# A nanobody against a Eubacterium carrier domain

The starting design is a nanobody of 121 residues that sets all three of its CDR loops against a mostly helical face of its target, a carrier domain-containing protein from Eubacterium.

Target sequence: MNERITQCVLGAHNRILAEKHIEKESSIDMEIRPRNGITSESIVTLLLDIEDELDIDLDEYLPEIRKCRTIGQLIEIVEMACKK

Starting nanobody: QVQLVESGGGLVQAGGSLRLSCAASGYRVSKGIIGWFRQAPGKEREGVAAMLSRLGETLYADSVKGRFTISRDKGKNTVYLQMDSLKPEDTATYYCAAARFWSQPTGDTQWGQGTQVTVSS

Residues are numbered sequentially along each chain, without an antibody numbering scheme. Every structure here is computed rather than measured, as is every verdict on whether a change helps, harms or preserves binding.

In CDR1 and CDR2, the binder's K31 and R54 form salt bridges with an acidic patch made of target E51, D57 and D59. Binder I33, L52 and L55 rest against the stretch comprising target S40, E41 and V44. CDR3 lies between the target helix carrying R15 and E19 and the one carrying E41 and T45.

Each round makes substitutions in the parent sequence, meaning the best design so far.

## CDR3 and CDR2 along the helices

Round 1. Is R100->L, in the binder's CDR3, likely to hurt the interaction with the target?

Prediction: Yes, severely, and the parent sequence stays. The arginine forms salt bridges with target E19 and D49, lies against R15, E19 and T45, and hydrogen-bonds to T45 through the backbone. With leucine, no reliable pose emerges. A shorter, uncharged side chain cannot link two acids on separate helices, which probably matters more than relieving the repulsion from target R15.

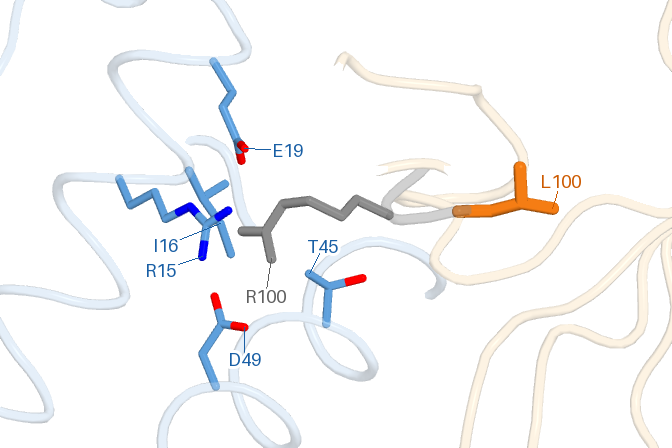
R100->L is overlaid on the parent's pose near target R15, E19, T45 and D49, with the old side chain gray, the new one orange and target residues blue. Throughout, dashed lines are the polar contacts of just the one model drawn; only those that persist from model to model count as bonds in the text.

Round 2. After L52->I and S53->D in CDR2, does the binder hold the target more or less tightly?

Prediction: More tightly, it seems, and both substitutions enter the parent sequence. Binder L52 leans on target E41, whereas I52 leans on V44, which binder I33 stops packing against. Position 53 has no lasting target contact as either serine or aspartate. A branched hydrocarbon is a natural partner for valine, but the two changes arrive together and neither can claim the gain alone.

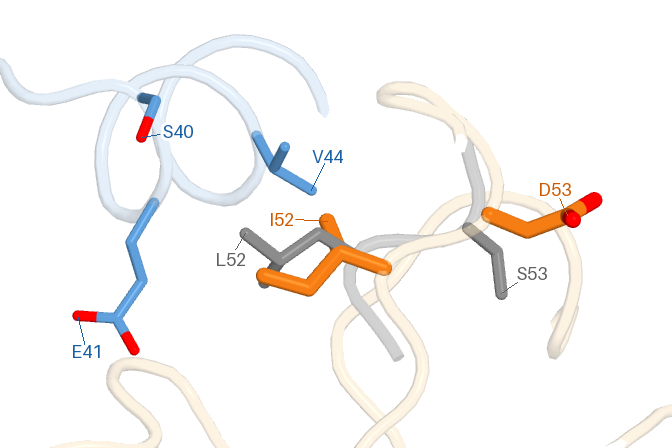
L52->I and S53->D are shown with target S40, E41 and V44.

Round 3. Does F101->Y, in CDR3, improve binding to the target?

Prediction: Yes, and the tyrosine is carried forward. Phenylalanine sits against target I16, E19, K20 and S42. Tyrosine keeps the last three, gives up I16 in this model and adds a hydrogen bond to E19. The likely advantage is that the same flat ring now carries a hydroxyl, suiting a site lined largely by polar residues.

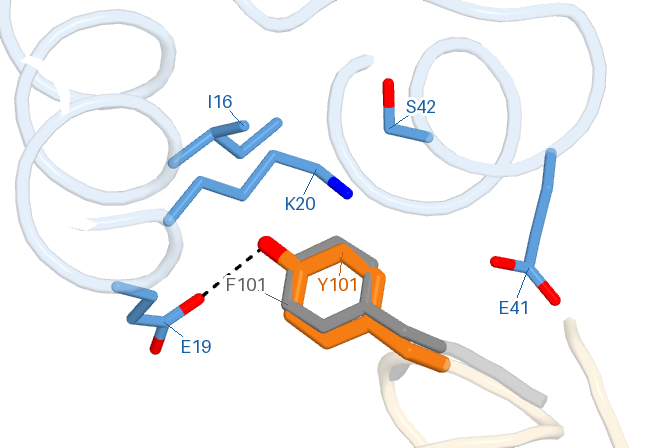
F101->Y is shown among target I16, E19, K20, E41 and S42.

## The middle of CDR3 and neighbouring CDR1

Round 4. Is the pairing of G32->I in CDR1 with R100->K in CDR3 an upgrade?

Prediction: No, a steep downgrade, and neither is kept. Binder G32 grazes target V44 and L48, while I32 grazes only L48. Lysine at 100 retains just the packing against target T45, losing both salt bridges and the backbone hydrogen bond. Binder I52 also leaves target V44, and binder D108 loses its salt bridge to target R15.

New contacts, from binder Y27 to target D52 and from binder R28 to target E51, do not compensate. Lysine may lack the reach and broad hydrogen-bonding head needed to span two acids, although I32 could share the blame.

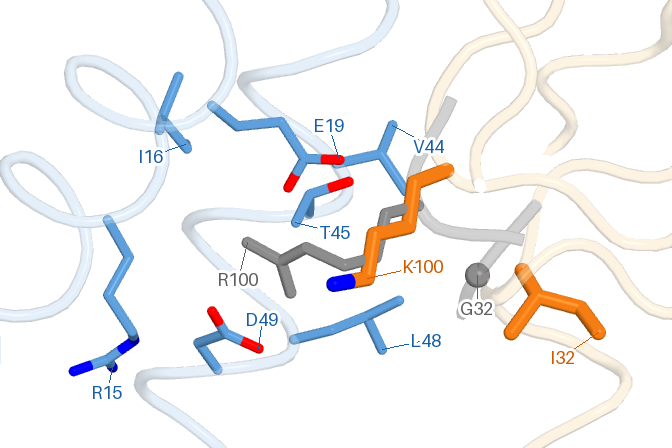
R100->K and G32->I are shown with target R15, E19, V44, T45, L48 and D49.

Round 5. Is the effect of W102->F, in CDR3, on affinity positive, negative or null?

Prediction: Negative, so tryptophan stays. Both residues make the same backbone hydrogen bond to target E41. Elsewhere the variant even gains contacts: binder I33 with target V44, binder I52 with target E41, and a hydrogen bond from binder E57 to target S40. The contacts do not explain the decline.

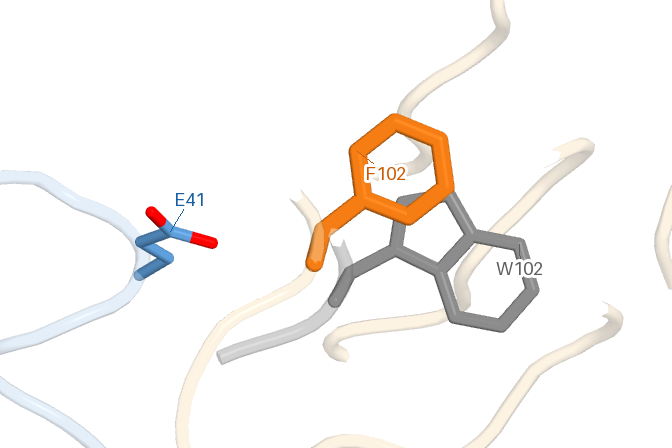
W102->F is shown beside target E41.

Round 6. How do Y27->F in CDR1 and Y101->W in CDR3 affect recognition of the target?

Prediction: Recognition suffers badly, and both are discarded. In the parent, binder Y27 only brushes target L48, while Y101 hydrogen-bonds to E19 and rests on E19, K20 and S42. The variant cannot be placed on the target with confidence. Tryptophan is bulkier and lacks the hydroxyl, making it the likelier culprit, but this round does not separate the two changes.

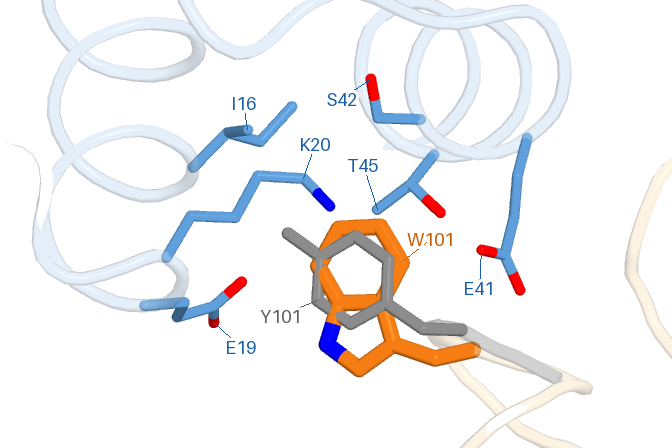
Y101->W is shown with target I16, E19, K20, E41, S42 and T45.

Round 7. Would R100->S, in CDR3, be likely to hurt the interaction?

Prediction: Yes, a great deal, and arginine remains. Its salt bridges to target E19 and D49 and its contacts with T45 give way to a model with no dependable pose. Serine is polar but short and neutral. Taken with the leucine result, this suggests that the site needs length and charge, which neither a hydrocarbon nor a small hydroxyl supplies.

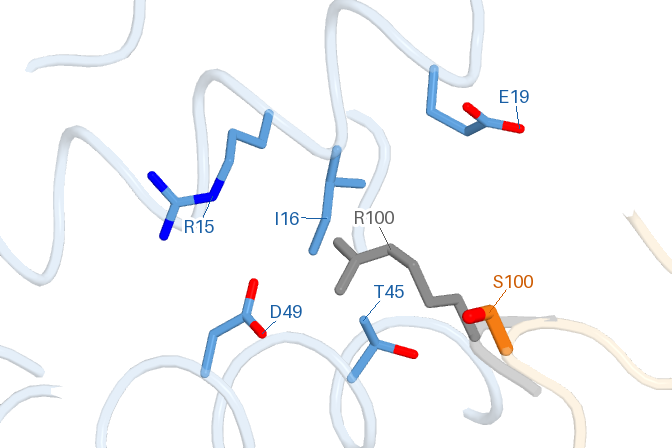
R100->S is shown with target R15, I16, E19, T45 and D49.

## The flanks of CDR3

Round 8. After Q104->E in CDR3, is the binder's grip stronger or weaker?

Prediction: Apparently neither, so the parent sequence stands. The glutamine makes only glancing contact with target E19, and the glutamate has no consistent partner. A new negative charge near E19 might seem costly, but this position is probably too peripheral for it to matter.

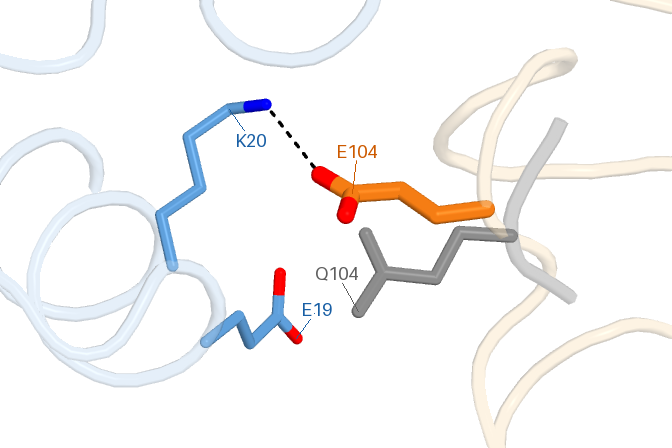
Q104->E is shown near target E19 and K20.

Round 9. Does A99->V, in CDR3, improve binding?

Prediction: Yes, and valine joins the parent sequence. Alanine has no regular target contact, and valine just skims T45. The other changes lie elsewhere: binder I52 adds packing on target E41, binder Y101 reaches target I16, and binder D108 is no longer close to the like-charged target E19. One plausible reading is that the branched side chain steadies the loop beside R100 and helps its neighbours settle.

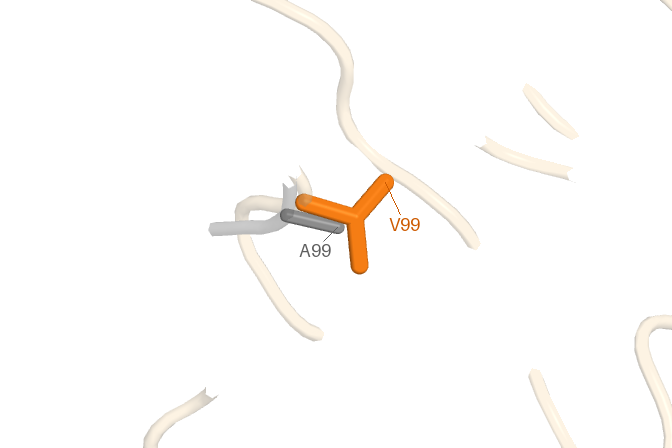
A99->V is shown alone, with no target residue near enough to be drawn.

## CDR1 and the aromatic positions of CDR3

Round 10. Is K31->Y in CDR1, together with Y101->N in CDR3, an upgrade?

Prediction: No, a major downgrade, and the parent sequence is unchanged. Binder K31 by now forms salt bridges with target E51, D57 and D59. Binder Y101 touches target I16, E19, K20, E41 and S42 and keeps its hydrogen bond to E19. The variant has no convincing pose. It removes both a positive charge facing an acidic patch and a well-surrounded ring, and either loss could be responsible.

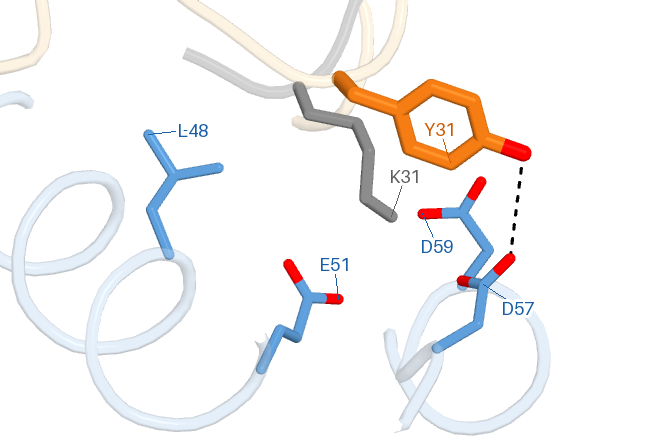
K31->Y is shown with target L48, E51, D57 and D59.

Round 11. With V99 now in the parent sequence, is the effect of W102->F on affinity positive, negative or null?

Prediction: Essentially null, and it is not adopted. The backbone hydrogen bond to target E41 persists. Binder S103 gains a hydrogen bond to that same glutamate, while binder Y27 loses its packing on target L48. This substitution is unfavorable in round 5, so its effect seems to depend on the surrounding sequence.

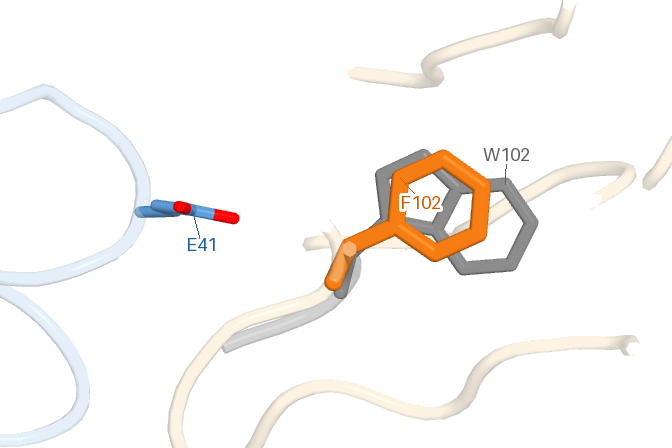
W102->F is shown next to target E41.

Round 12. What happens to recognition when W102->F is combined with Q104->S, also in CDR3?

Prediction: Recognition looks much the same, and the parent sequence stays. Binder F102 keeps the backbone bond to target E41, and binder Y27 again slips off target L48. Neither glutamine nor serine at 104 engages the target steadily, which fits the earlier tolerance of glutamate there.

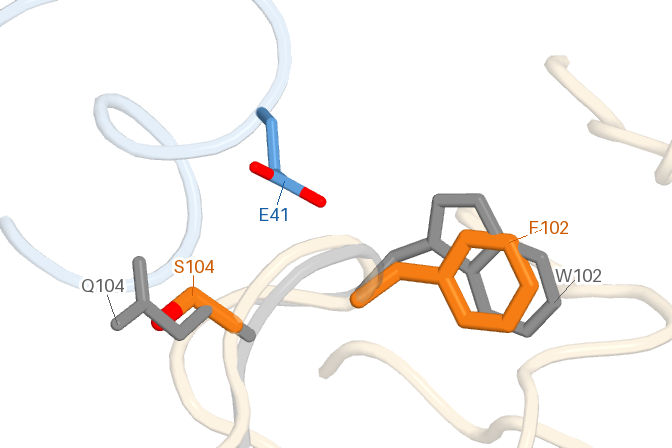
W102->F and Q104->S are shown with target E41.

Round 13. Are V29->I in CDR1 and W102->F in CDR3 likely to hurt the interaction?

Prediction: No, it probably stays about the same, and neither is carried forward. Binder position 29 has no stable target contact with either side chain, so the extra carbon has no evident partner. Once more the backbone bond from 102 to target E41 survives, and the contact between binder Y27 and target L48 disappears without apparent cost.

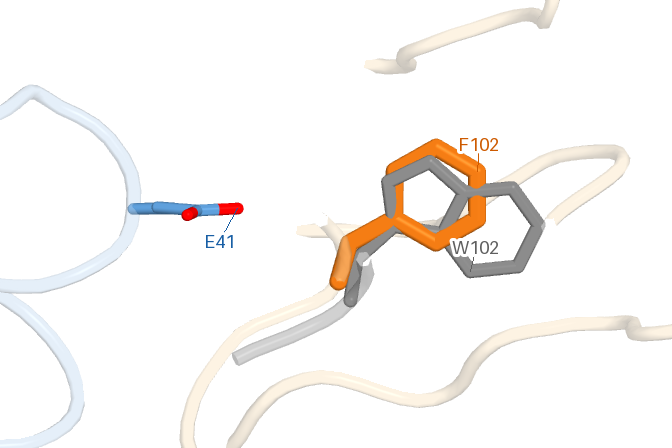
W102->F is drawn with target E41.

## Side chains facing the target's charged residues

Round 14. After Y101->K in CDR3, does the binder hold on more or less tightly?

Prediction: Far less tightly, it seems, so tyrosine is retained. Its packing across target I16, E19, K20, E41 and S42 and its hydrogen bond to E19 are replaced by an uncertain pose. Lysine could in principle pair with either glutamate, but it offers no flat surface and brings a positive charge toward target K20. This single change supports the inference that the ring matters.

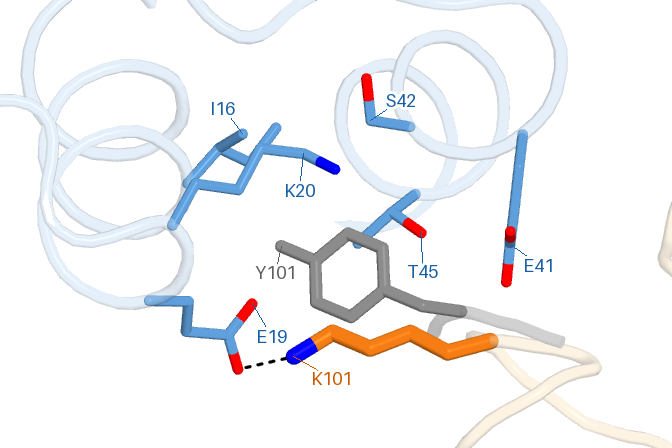
Y101->K is shown among target I16, E19, K20, E41, S42 and T45.

Round 15. Does R100->S improve binding now that V99 sits next to it in CDR3?

Prediction: No, it makes binding much worse, and it is set aside. The parent's arginine still links target E19 and D49 and contacts T45, while the serine variant again finds no trustworthy pose. The gain from V99 apparently cannot stand in for these interactions.

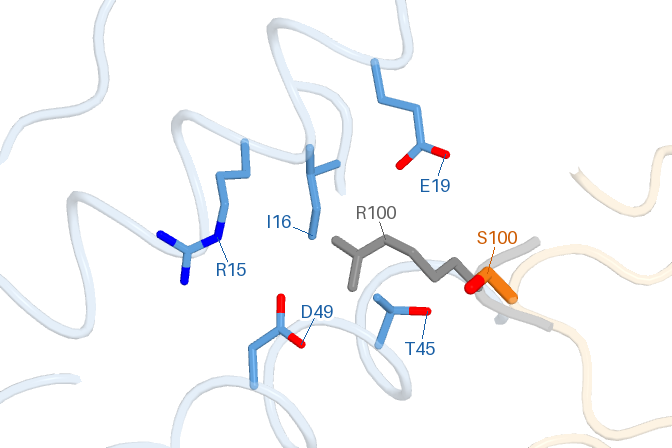
R100->S is drawn with target R15, I16, E19, T45 and D49.

Round 16. Is R28->Y with G32->I, both in CDR1, an upgrade?

Prediction: No, a downgrade, and neither is kept. Binder R28 has a faint contact with target D57 that tyrosine does not maintain. Binder I32 again brushes only target L48, where glycine also brushes V44. Such light contacts explain little, though losing a positive charge near an acid or crowding a glycine site could contribute. Both variants containing I32 fare poorly, but neither isolates it.

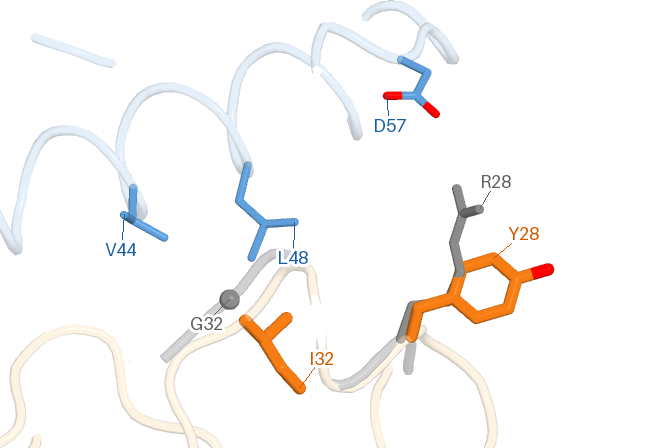
G32->I and R28->Y are shown with target V44, L48 and D57.

## What this target wants from a binder

The best design overall comes from round 9 and carries L52->I, S53->D, A99->V and F101->Y. It is predicted to bind far better than the starting nanobody, with a confidently modelled interface.

Final nanobody: QVQLVESGGGLVQAGGSLRLSCAASGYRVSKGIIGWFRQAPGKEREGVAAMIDRLGETLYADSVKGRFTISRDKGKNTVYLQMDSLKPEDTATYYCAAVRYWSQPTGDTQWGQGTQVTVSS

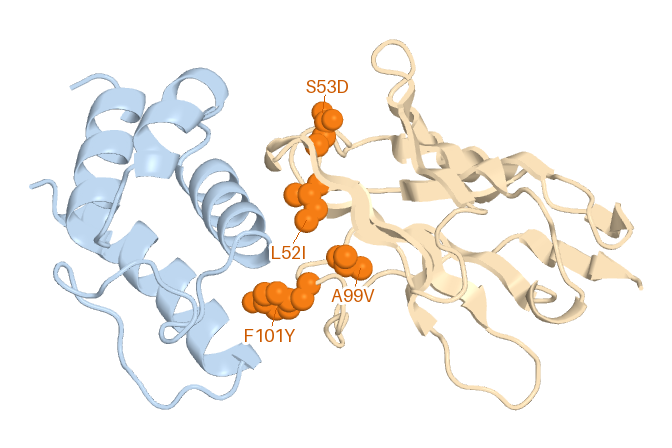
The whole final complex shows the target in pale blue, the binder in pale orange and the side chains that differ from the start as orange spheres.

The predictions favor two anchors in CDR3. Binder position 100 wants arginine, spanning target E19 and D49. Position 101 wants a single aromatic ring, preferably tyrosine, which lies against target I16, K20 and S42 and hydrogen-bonds to E19. Valine is preferred to alanine at 99, perhaps as support for the loop. The backbone at 102 bonds to target E41, and binder D108 pairs with target R15.

On the other side of the modelled interface, positively charged binder K31 and R54 meet the target's acidic patch, and R54 adds a backbone hydrogen bond to target R66. Hydrophobic binder I33, I52 and L55 cover target V44. These roles rest mainly on contacts, and I52 is favored only as a pair with D53.

Binder positions 29 and 104 appear tolerant of the changes tried, and phenylalanine at 102 is at best neutral. The predictions argue most clearly against leucine or serine at 100 and lysine at 101. From paired substitutions only, they also discourage lysine at 100, tryptophan or asparagine at 101, tyrosine at 28 or 31, and isoleucine at 32.